# Fitting an antibody to an acidic helical face of a DUF2533 protein

The site on this DUF2533 family protein from Paenibacillus poses a mixed chemical problem. Its helical surface interleaves glutamates and amides with leucines, alanines and a methionine, so a binder has to cover greasy patches while accommodating the charges beside them.

Target sequence: MNVHEAITKHTQKQHAHLERFMELENERELAIEQAVALCAAGLPFNVEPINAATARINSHAQKGISPTRVFVTEEMLREFAKSKR

Starting antibody Fv: VH: DVQLQESGPSLVKPSQTLSLTCSVTGDSDDNDKWSWIRKFPGNRLEYMGYVNKHGISYYNPSLKSRISITRDTSKNQYYLDLNSVTTEDTATYYCANYRPRYWGQGTLVTVSA VL: DIVLTQSPATLSVTPGNSVSLSCRASQSKSTFLHWYQQKSHESPRLLIKFTPLLESGIPSRFSGSGSGTDFTLSINSVETEDFGMYFCQQMSSSGYTFGGGTKLEIK

Structure prediction before any mutation:
């Protein structure tokens, strides 16, 4: 493998890594939106789907260069939903 | 409110590229996804893909080899390019915001020789 | 891909009666399910988001229920303005798909 091929392969790998991160981030964002909507409606909500996606994002960040995300508590979710009123 | 308007040709020949523009006015939320959806004769809806606020795109696997969805944030416009069209691509094309929540009026594109 | 199967394909109803429309998902993955209405010559309109949440401005005669693979849109006391097409939609990391639709028509 020459230097040009090695650089191209590295760039393709990082691009794929970021694409996977964005898929996980989208899943986390959907879970947050659902939980906030339920909370704002006064209905039972669950932060576990958010945190399952967060765990996958953070595990993915151990395999390459991508952001991590903070785990969410019910209190944090309630405070956020209240500020969106 | 958010308003969306599709523009582009209503007739495209087979093997050509279908190119449409979505112009957006009004407020949008964080985490917006700007989508293209099409409705075939016979009322079947197909989610084609989106571009998000970071410029990252998702494409329906059945279209991935032929589709490009892009944005120009300075013009608040979103674009669909669908390559190598056939008569089976005849449909009403909608741009839409988010999951979707807001839809444009739709534009009928006929692919015919 | 998650396939959504809507049934029945057509449902005839007299105004004032209640109906239920079915949407069945091929998998029970983390599915966020929505319902849309599309009347003739109009764009689709969001009715139900993240089952069971009613979208703002939608009449309370509409309701969504279900989980896992089986979802239902219910319309209590159908009004003449309710006739048209109804689509379910799922969103997941594995893709975004629509059901085939149910046509609600006057009996």
């Amino acid at each position: 493998m020459n230097v040009h091929e090695a650089i191209t392969k590295h760039t393709q790998k990082q691009h794929a890594h970021l694409e996977r991160f964005m898929e996980l981030e989208n899943e986390r964002e959907l879970a947050i939106e659902q939980a906030v909507a339920l909370c704002a409606a006064g209905l039972p909500f669950n932060v576990e789907p958010i945190n399952a996606a967060t765990a996958r994002i953070n595990s993915h960040a151990q395999k390459g260069i991508s952001p991590t995300r903070v785990f969410v508590t019910e209190e944090m979710l309630r405070e956020f939903a209240k500020s969106k009123r | 409110d958010v308003q969306l308007q599709e523009s582009g040709p209503s007739l495209v020949k087979p093997s050509q590229t279908l190119s449409l523009t979505c112009s957006v006015t009004g407020d949008s939320d964080d985490n917006d996804k700007w989508s293209w959806i099409r409705k075939f004769p016979g009322n079947r809806l197909e989610y084609m893909g989106y571009v998000n606020k970071h410029g990252i795109s998702y494409y329906n696997p059945s279209l991935k080899s032929r589709i490009s969805i892009t944005r120009d944030t300075s013009k608040n416009q979103y674009y669909l390019d669908l390559n190598s069209v056939t008569t089976e691509d005849t449909a009403t094309y909608y741009c839409a915001n988010y999951r979707p929540r807001y839809w444009g009026q739709g534009t009928l594109v006929t692919v015919s020789a | 891909d998650i396939v959504l199967t809507q049934s029945p394909a057509t449902l005839s109803v007299t105004p004032g009666n209640s109906v239920s429309l079915s949407c069945r998902a091929s998998q029970s993955k983390s599915t966020f399910l929505h319902w849309y209405q599309q009347k003739s010559h109009e764009s689709p309109r969001l009715l139900i988001k993240f089952t069971p949440l009613l979208e703002s401005g939608i009449p309370s005669r509409f309701s969504g229920s279900g989980s896992g693979t089986d979802f239902t849109l219910s319309i209590n006391s159908v009004e003449t303005e309710d006739f048209g097409m109804y689509f379910c939609q799922q969103m997941s990391s594995s893709g975004y798909t629509f059901g085939g639709g149910t046509k609600l028509e006057i009996k």

Residues are numbered sequentially along each chain, not by an antibody scheme. All structures and effects on binding described here are inferred by computation, and none has been measured. Each variant is compared with the parent, the best design up to that point.

## The light-chain loops along the helix

Light-chain F50I with L53N comes out behind in the prediction. In the parent, light-chain F50 lies against target E33 and Q34, while L53 covers target A37 and L38. The variant cannot be placed reliably, so its contacts are unknown. Losing the ring or putting an amide over a nonpolar patch could each be responsible.

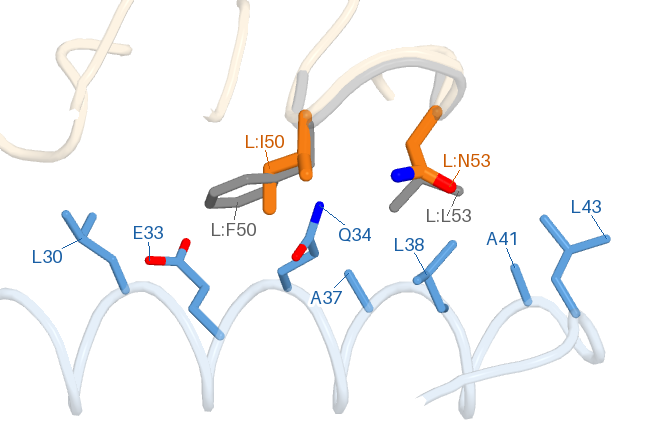
Light-chain F50I and L53N laid onto the parent's pose near target E33, Q34, A37 and L38, with old side chains gray, new ones orange and target residues blue. Here and below, any dashes link polar atoms that lie close in one sampled model; the text goes by what most predictions agree on, which may be fewer bonds.

Light-chain S30I, F50L and S93R together underperform in silico. Both serines only graze target E27 in the parent, so F50 has the most contact to lose. An arginine near E27 looks chemically reasonable, but the model settles on no dependable binding mode, and the changes cannot be separated.

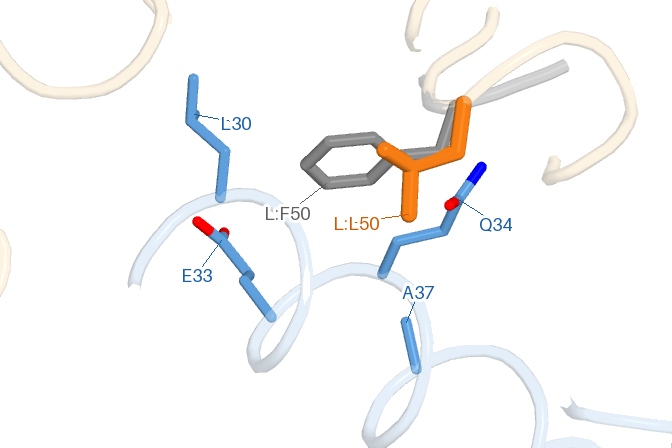
Light-chain F50L laid onto the parent's pose, beside target L30, E33, Q34 and A37.

Light-chain F32Y is expected to help, and it carries forward. Phenylalanine touches target L30, A31 and Q34, and tyrosine keeps L30 and Q34, while heavy-chain Y98 loses its hydrogen bond to target E33. The contacts do not explain the gain, though a ring with a polar tip may suit this half-polar surface.

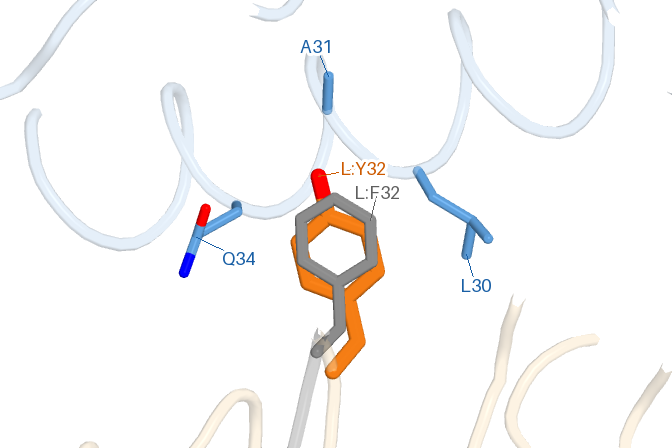
Light-chain F32Y with target L30, A31 and Q34.

## CDR-H2 and CDR-L2

The combination of heavy-chain H54K and Y58K with light-chain L53V comes out ahead in the prediction and becomes the parent. Valine covers target A37 and L38 as leucine did. The heavy-chain positions had no lasting contact before; now K58 brushes target N26 and K54 sits near the like-charged target R69. Added positive charge may complement the acidic face overall, but no single change can take the credit.

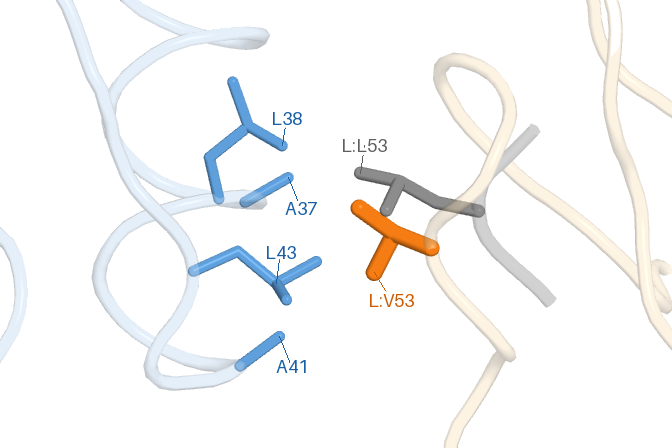
Light-chain L53V with target A37, L38, A41 and L43.

Heavy-chain Y50E with light-chain F50D is predicted to be severely damaging. The tyrosine makes only glancing contact with target N26, whereas the phenylalanine rests on E33 and Q34. No trustworthy complex emerges. Trading two rings for carboxylates beside a glutamate-rich helix plausibly adds repulsion to the loss of packing.

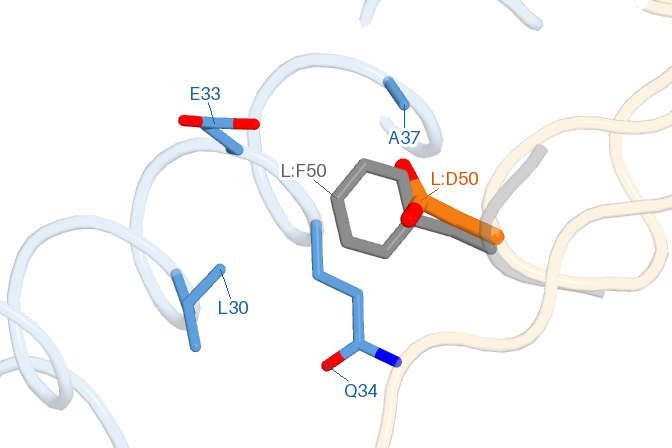
Light-chain F50D laid onto the parent's pose, near target L30, E33, Q34 and A37.

Light-chain F50L paired with S93D falls far behind in the prediction. The parent's S93 now lies against target E27, so an aspartate there would put acid beside acid, while leucine removes the flat face over E33 and Q34. Both explanations are tentative, since the variant's placement is uncertain.

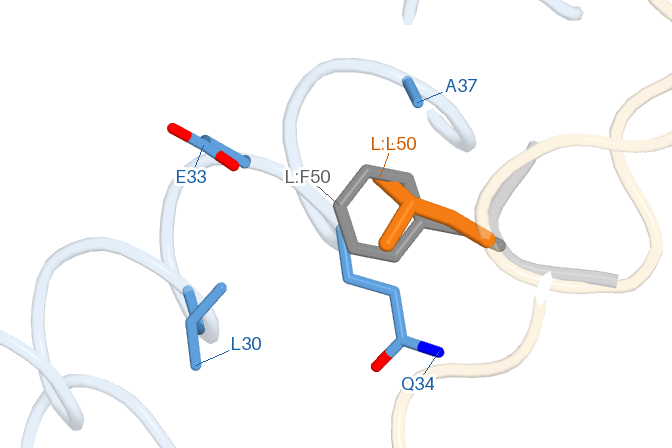
Light-chain F50L with target L30, E33, Q34 and A37.

Heavy-chain I56Y with P100L outperforms the parent in silico, and both changes are kept. Tyrosine takes over isoleucine's contact with target M22, and aromatic rings often pair well with methionine. Position 100 stays clear of the target but could alter the shape of CDR-H3. Consistent with a shift, heavy-chain Y98 gains a hydrogen bond to target N26 and R99 settles against L30. Like-charge approaches also disappear, between heavy-chain D32 and target E29 and between heavy-chain K54 and target R69.

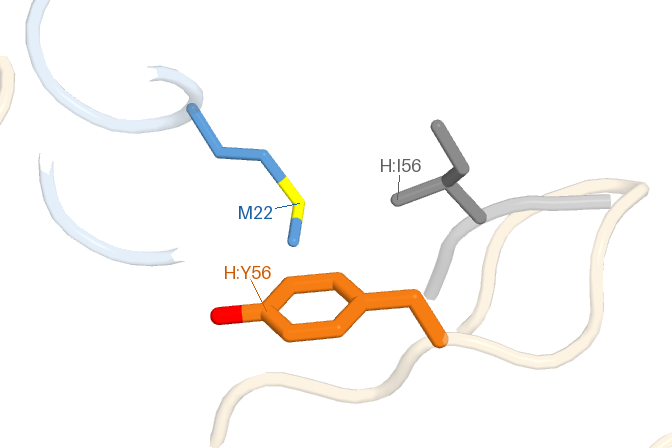
Heavy-chain I56Y beside target M22.

## Around the target's leucines

Light-chain M91Q is expected to hurt. Both side chains lie against target L30, so the contact survives while its chemistry changes. A polar amide is probably a poorer partner for leucine than methionine's thioether, because it gives up water without gaining a hydrogen bond to the target.

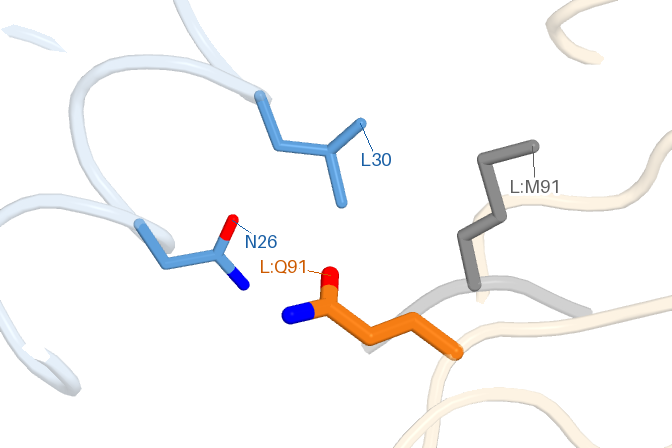
Light-chain M91Q with target N26 and L30.

Heavy-chain K58F, combined with light-chain Y32G and S93H, underperforms in silico. Glycine offers a backbone hydrogen bond to target Q34 but leaves no ring over L30, and heavy-chain R99 also loses L30. Histidine gives up serine's hydrogen bond to target E27 and only skims E23 and L30, while F58 loses lysine's faint contact with E23. Light-chain F50 gains target A37, apparently too little to compensate.

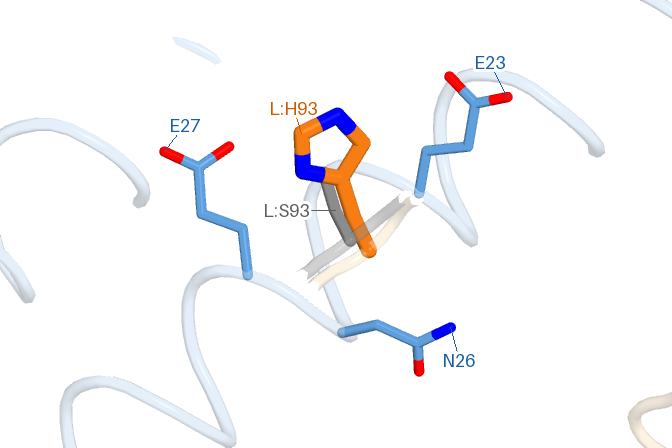
Light-chain S93H with target E23, N26 and E27.

Heavy-chain N52A together with light-chain P52L is predicted to be advantageous, and the pair enters the parent. Proline hardly reaches target L38 and L43, whereas leucine sits firmly against L38. Light-chain F50 also picks up target A37, and S93 picks up E23. Heavy-chain position 52 makes no persistent contact in either form. The leucine pairing is the most visible explanation, although it is not tested alone.

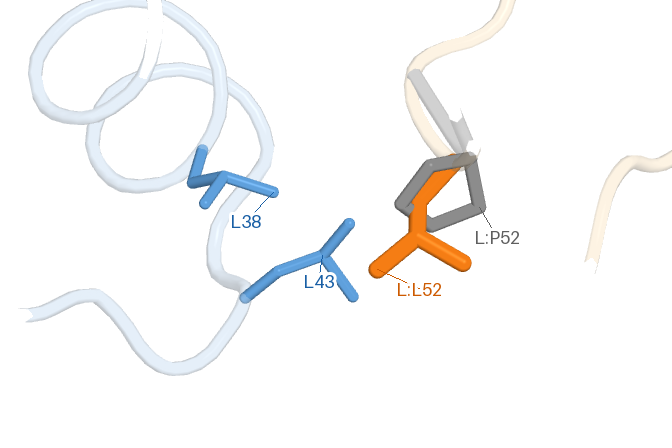
Light-chain P52L with target L38 and L43.

## The loops facing E33 and E27

Heavy-chain Y98V and R99Y with light-chain S93T come out far behind in the prediction. Arginine forms a salt bridge with target E33 and lies across L30; tyrosine keeps only nonionic contact with E33. Valine loses a faint touch on target N26, and threonine stays against E27 without serine's hydrogen bond or its contact with E23. Light-chain Y32 and L52 also slip off target A31 and L38. Heavy-chain K33 gains a hydrogen bond to N26 and a salt bridge to E29, which seem unable to offset these losses.

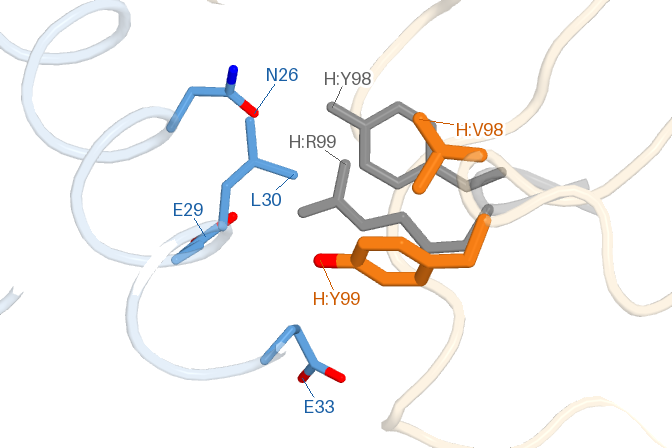
Heavy-chain R99Y and Y98V with target N26, E29, L30 and E33.

Light-chain F50Y, S92T and S93I are expected to hurt badly. Tyrosine preserves the ring's contacts and adds a hydrogen bond to target E33, and heavy-chain K33 pairs with E29. However, I93 loses the hydrogen bond to target E27 and the contact with E23, while T92 withdraws from N26 and L30. Light-chain M91 loses L30 and Y32 loses A31. The cost may lie in the bulkier, branched CDR-L3 residues, but the tyrosine cannot be cleared.

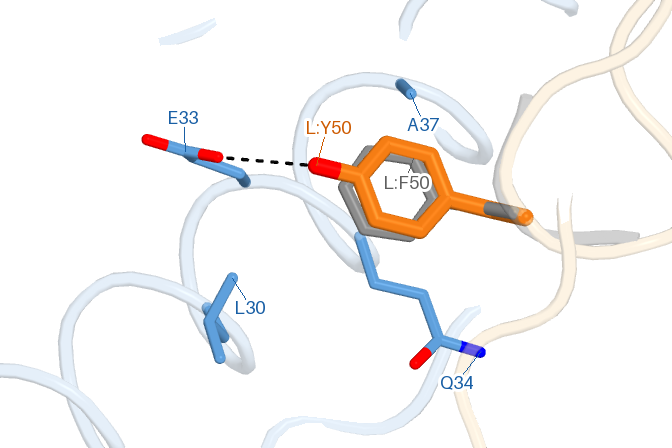
Light-chain F50Y with target L30, E33, Q34 and A37.

Light-chain Y32S with F50E underperforms the parent in silico. Serine only grazes target L30 and Q34, which tyrosine covered along with A31. Glutamate hydrogen-bonds to Q34 and keeps A37 but leaves E33. Heavy-chain R99 loses L30, and light-chain L52 loses L38. New polar links, from heavy-chain K33 to target E29 and light-chain Y96 to N26, appear not to replace the lost packing.

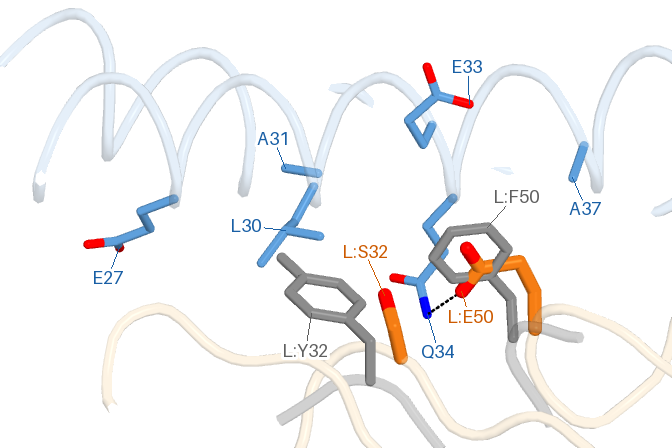
Light-chain F50E and Y32S with target L30, A31, E33, Q34 and A37.

Heavy-chain R99Y on its own is predicted to be damaging. Tyrosine still lies against target L30 and E33, but the salt bridge is gone, and light-chain S93 loses E23. The deficit remains even though heavy-chain K33 and Y50 gain hydrogen bonds to target N26 and K33 pairs with E29. This isolated change suggests that arginine's charge matters beyond the surface it covers.

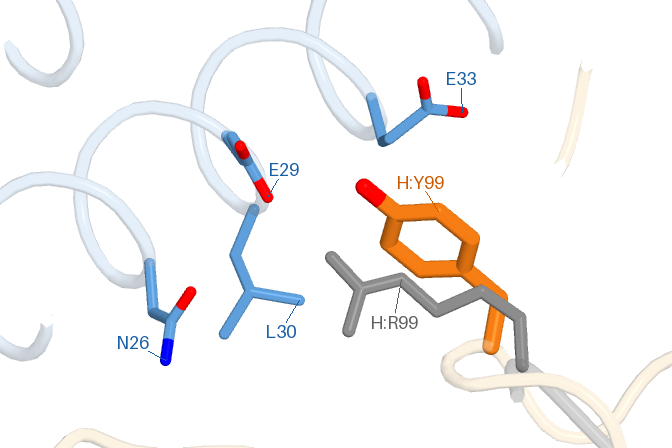
Heavy-chain R99Y with target N26, E29, L30 and E33.

Heavy-chain R99L with light-chain F50I lands far behind in the prediction. Both parent residues meet target E33, one through a salt bridge and the other through its ring. The aliphatic replacements can offer neither, which may be why no convincing arrangement is found.

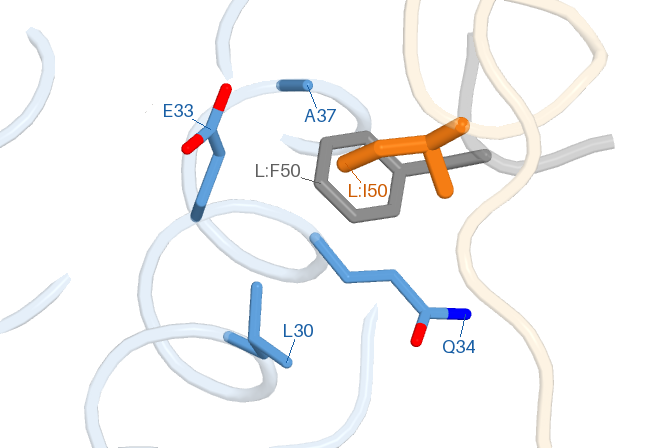
Light-chain F50I with target L30, E33, Q34 and A37.

Light-chain Y32S with S93H is expected to hurt. Serine again leaves target L30, A31 and Q34 largely uncovered. Histidine merely brushes target R20, E23 and E27, without the hydrogen bond to E27. Heavy-chain Y50 gains a hydrogen bond to target N26 and light-chain F50 reaches L30, but these seem insufficient.

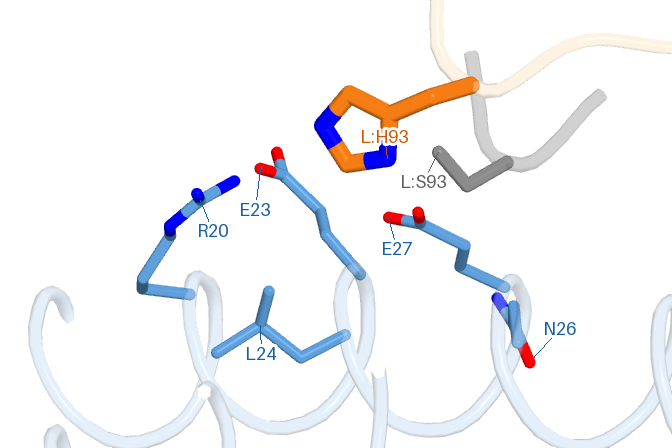
Light-chain S93H with target R20, E23, N26 and E27.

## The assembled interface

The best design carries heavy-chain N52A, H54K, I56Y, Y58K and P100L, with light-chain F32Y, P52L and L53V. It comes out far ahead of the starting antibody in the prediction, and its interface is modelled with confidence.

Final sequence: VH: DVQLQESGPSLVKPSQTLSLTCSVTGDSDDNDKWSWIRKFPGNRLEYMGYVAKKGYSKYNPSLKSRISITRDTSKNQYYLDLNSVTTEDTATYYCANYRLRYWGQGTLVTVSA VL: DIVLTQSPATLSVTPGNSVSLSCRASQSKSTYLHWYQQKSHESPRLLIKFTLVLESGIPSRFSGSGSGTDFTLSINSVETEDFGMYFCQQMSSSGYTFGGGTKLEIK

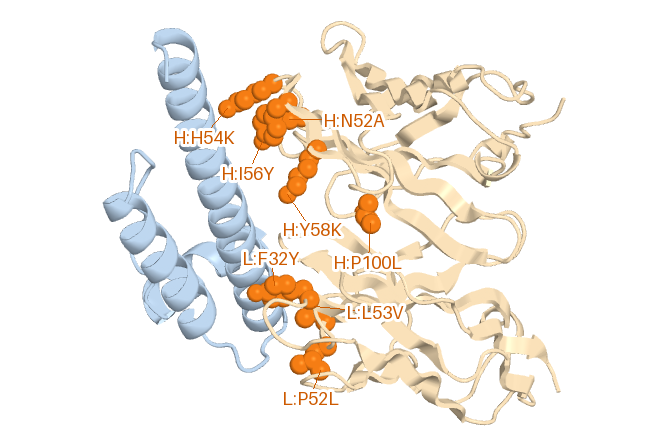
The whole final complex, with the target pale blue, the binder pale orange and side chains that differ from the start shown as orange spheres.

The predictions favor a nonpolar cover along the helix. Light-chain Y32 spreads a ring over target L30, A31 and Q34, and M91 meets L30 from CDR-L3. Light-chain F50 spans target E33, Q34 and A37; every variant replacing it falls behind, though always with other changes present. Aliphatic light-chain L52 and V53 share target L38, with V53 also covering A37 and A41. At the other end, heavy-chain Y56 rests against target M22.

For the glutamates, the models prefer specific partners: a long, positive heavy-chain R99 that pairs with target E33 while touching L30, and a small light-chain S93 that hydrogen-bonds to E27 and reaches E23. The evidence for that serine also comes only from combined changes.

The predictions argue against new carboxylates facing this acidic surface, an amide at light-chain 91, a tiny residue at light-chain 32 and an uncharged one at heavy-chain 99. Extra polar links to target N26 or E29 do not rescue the variants that give up these central contacts.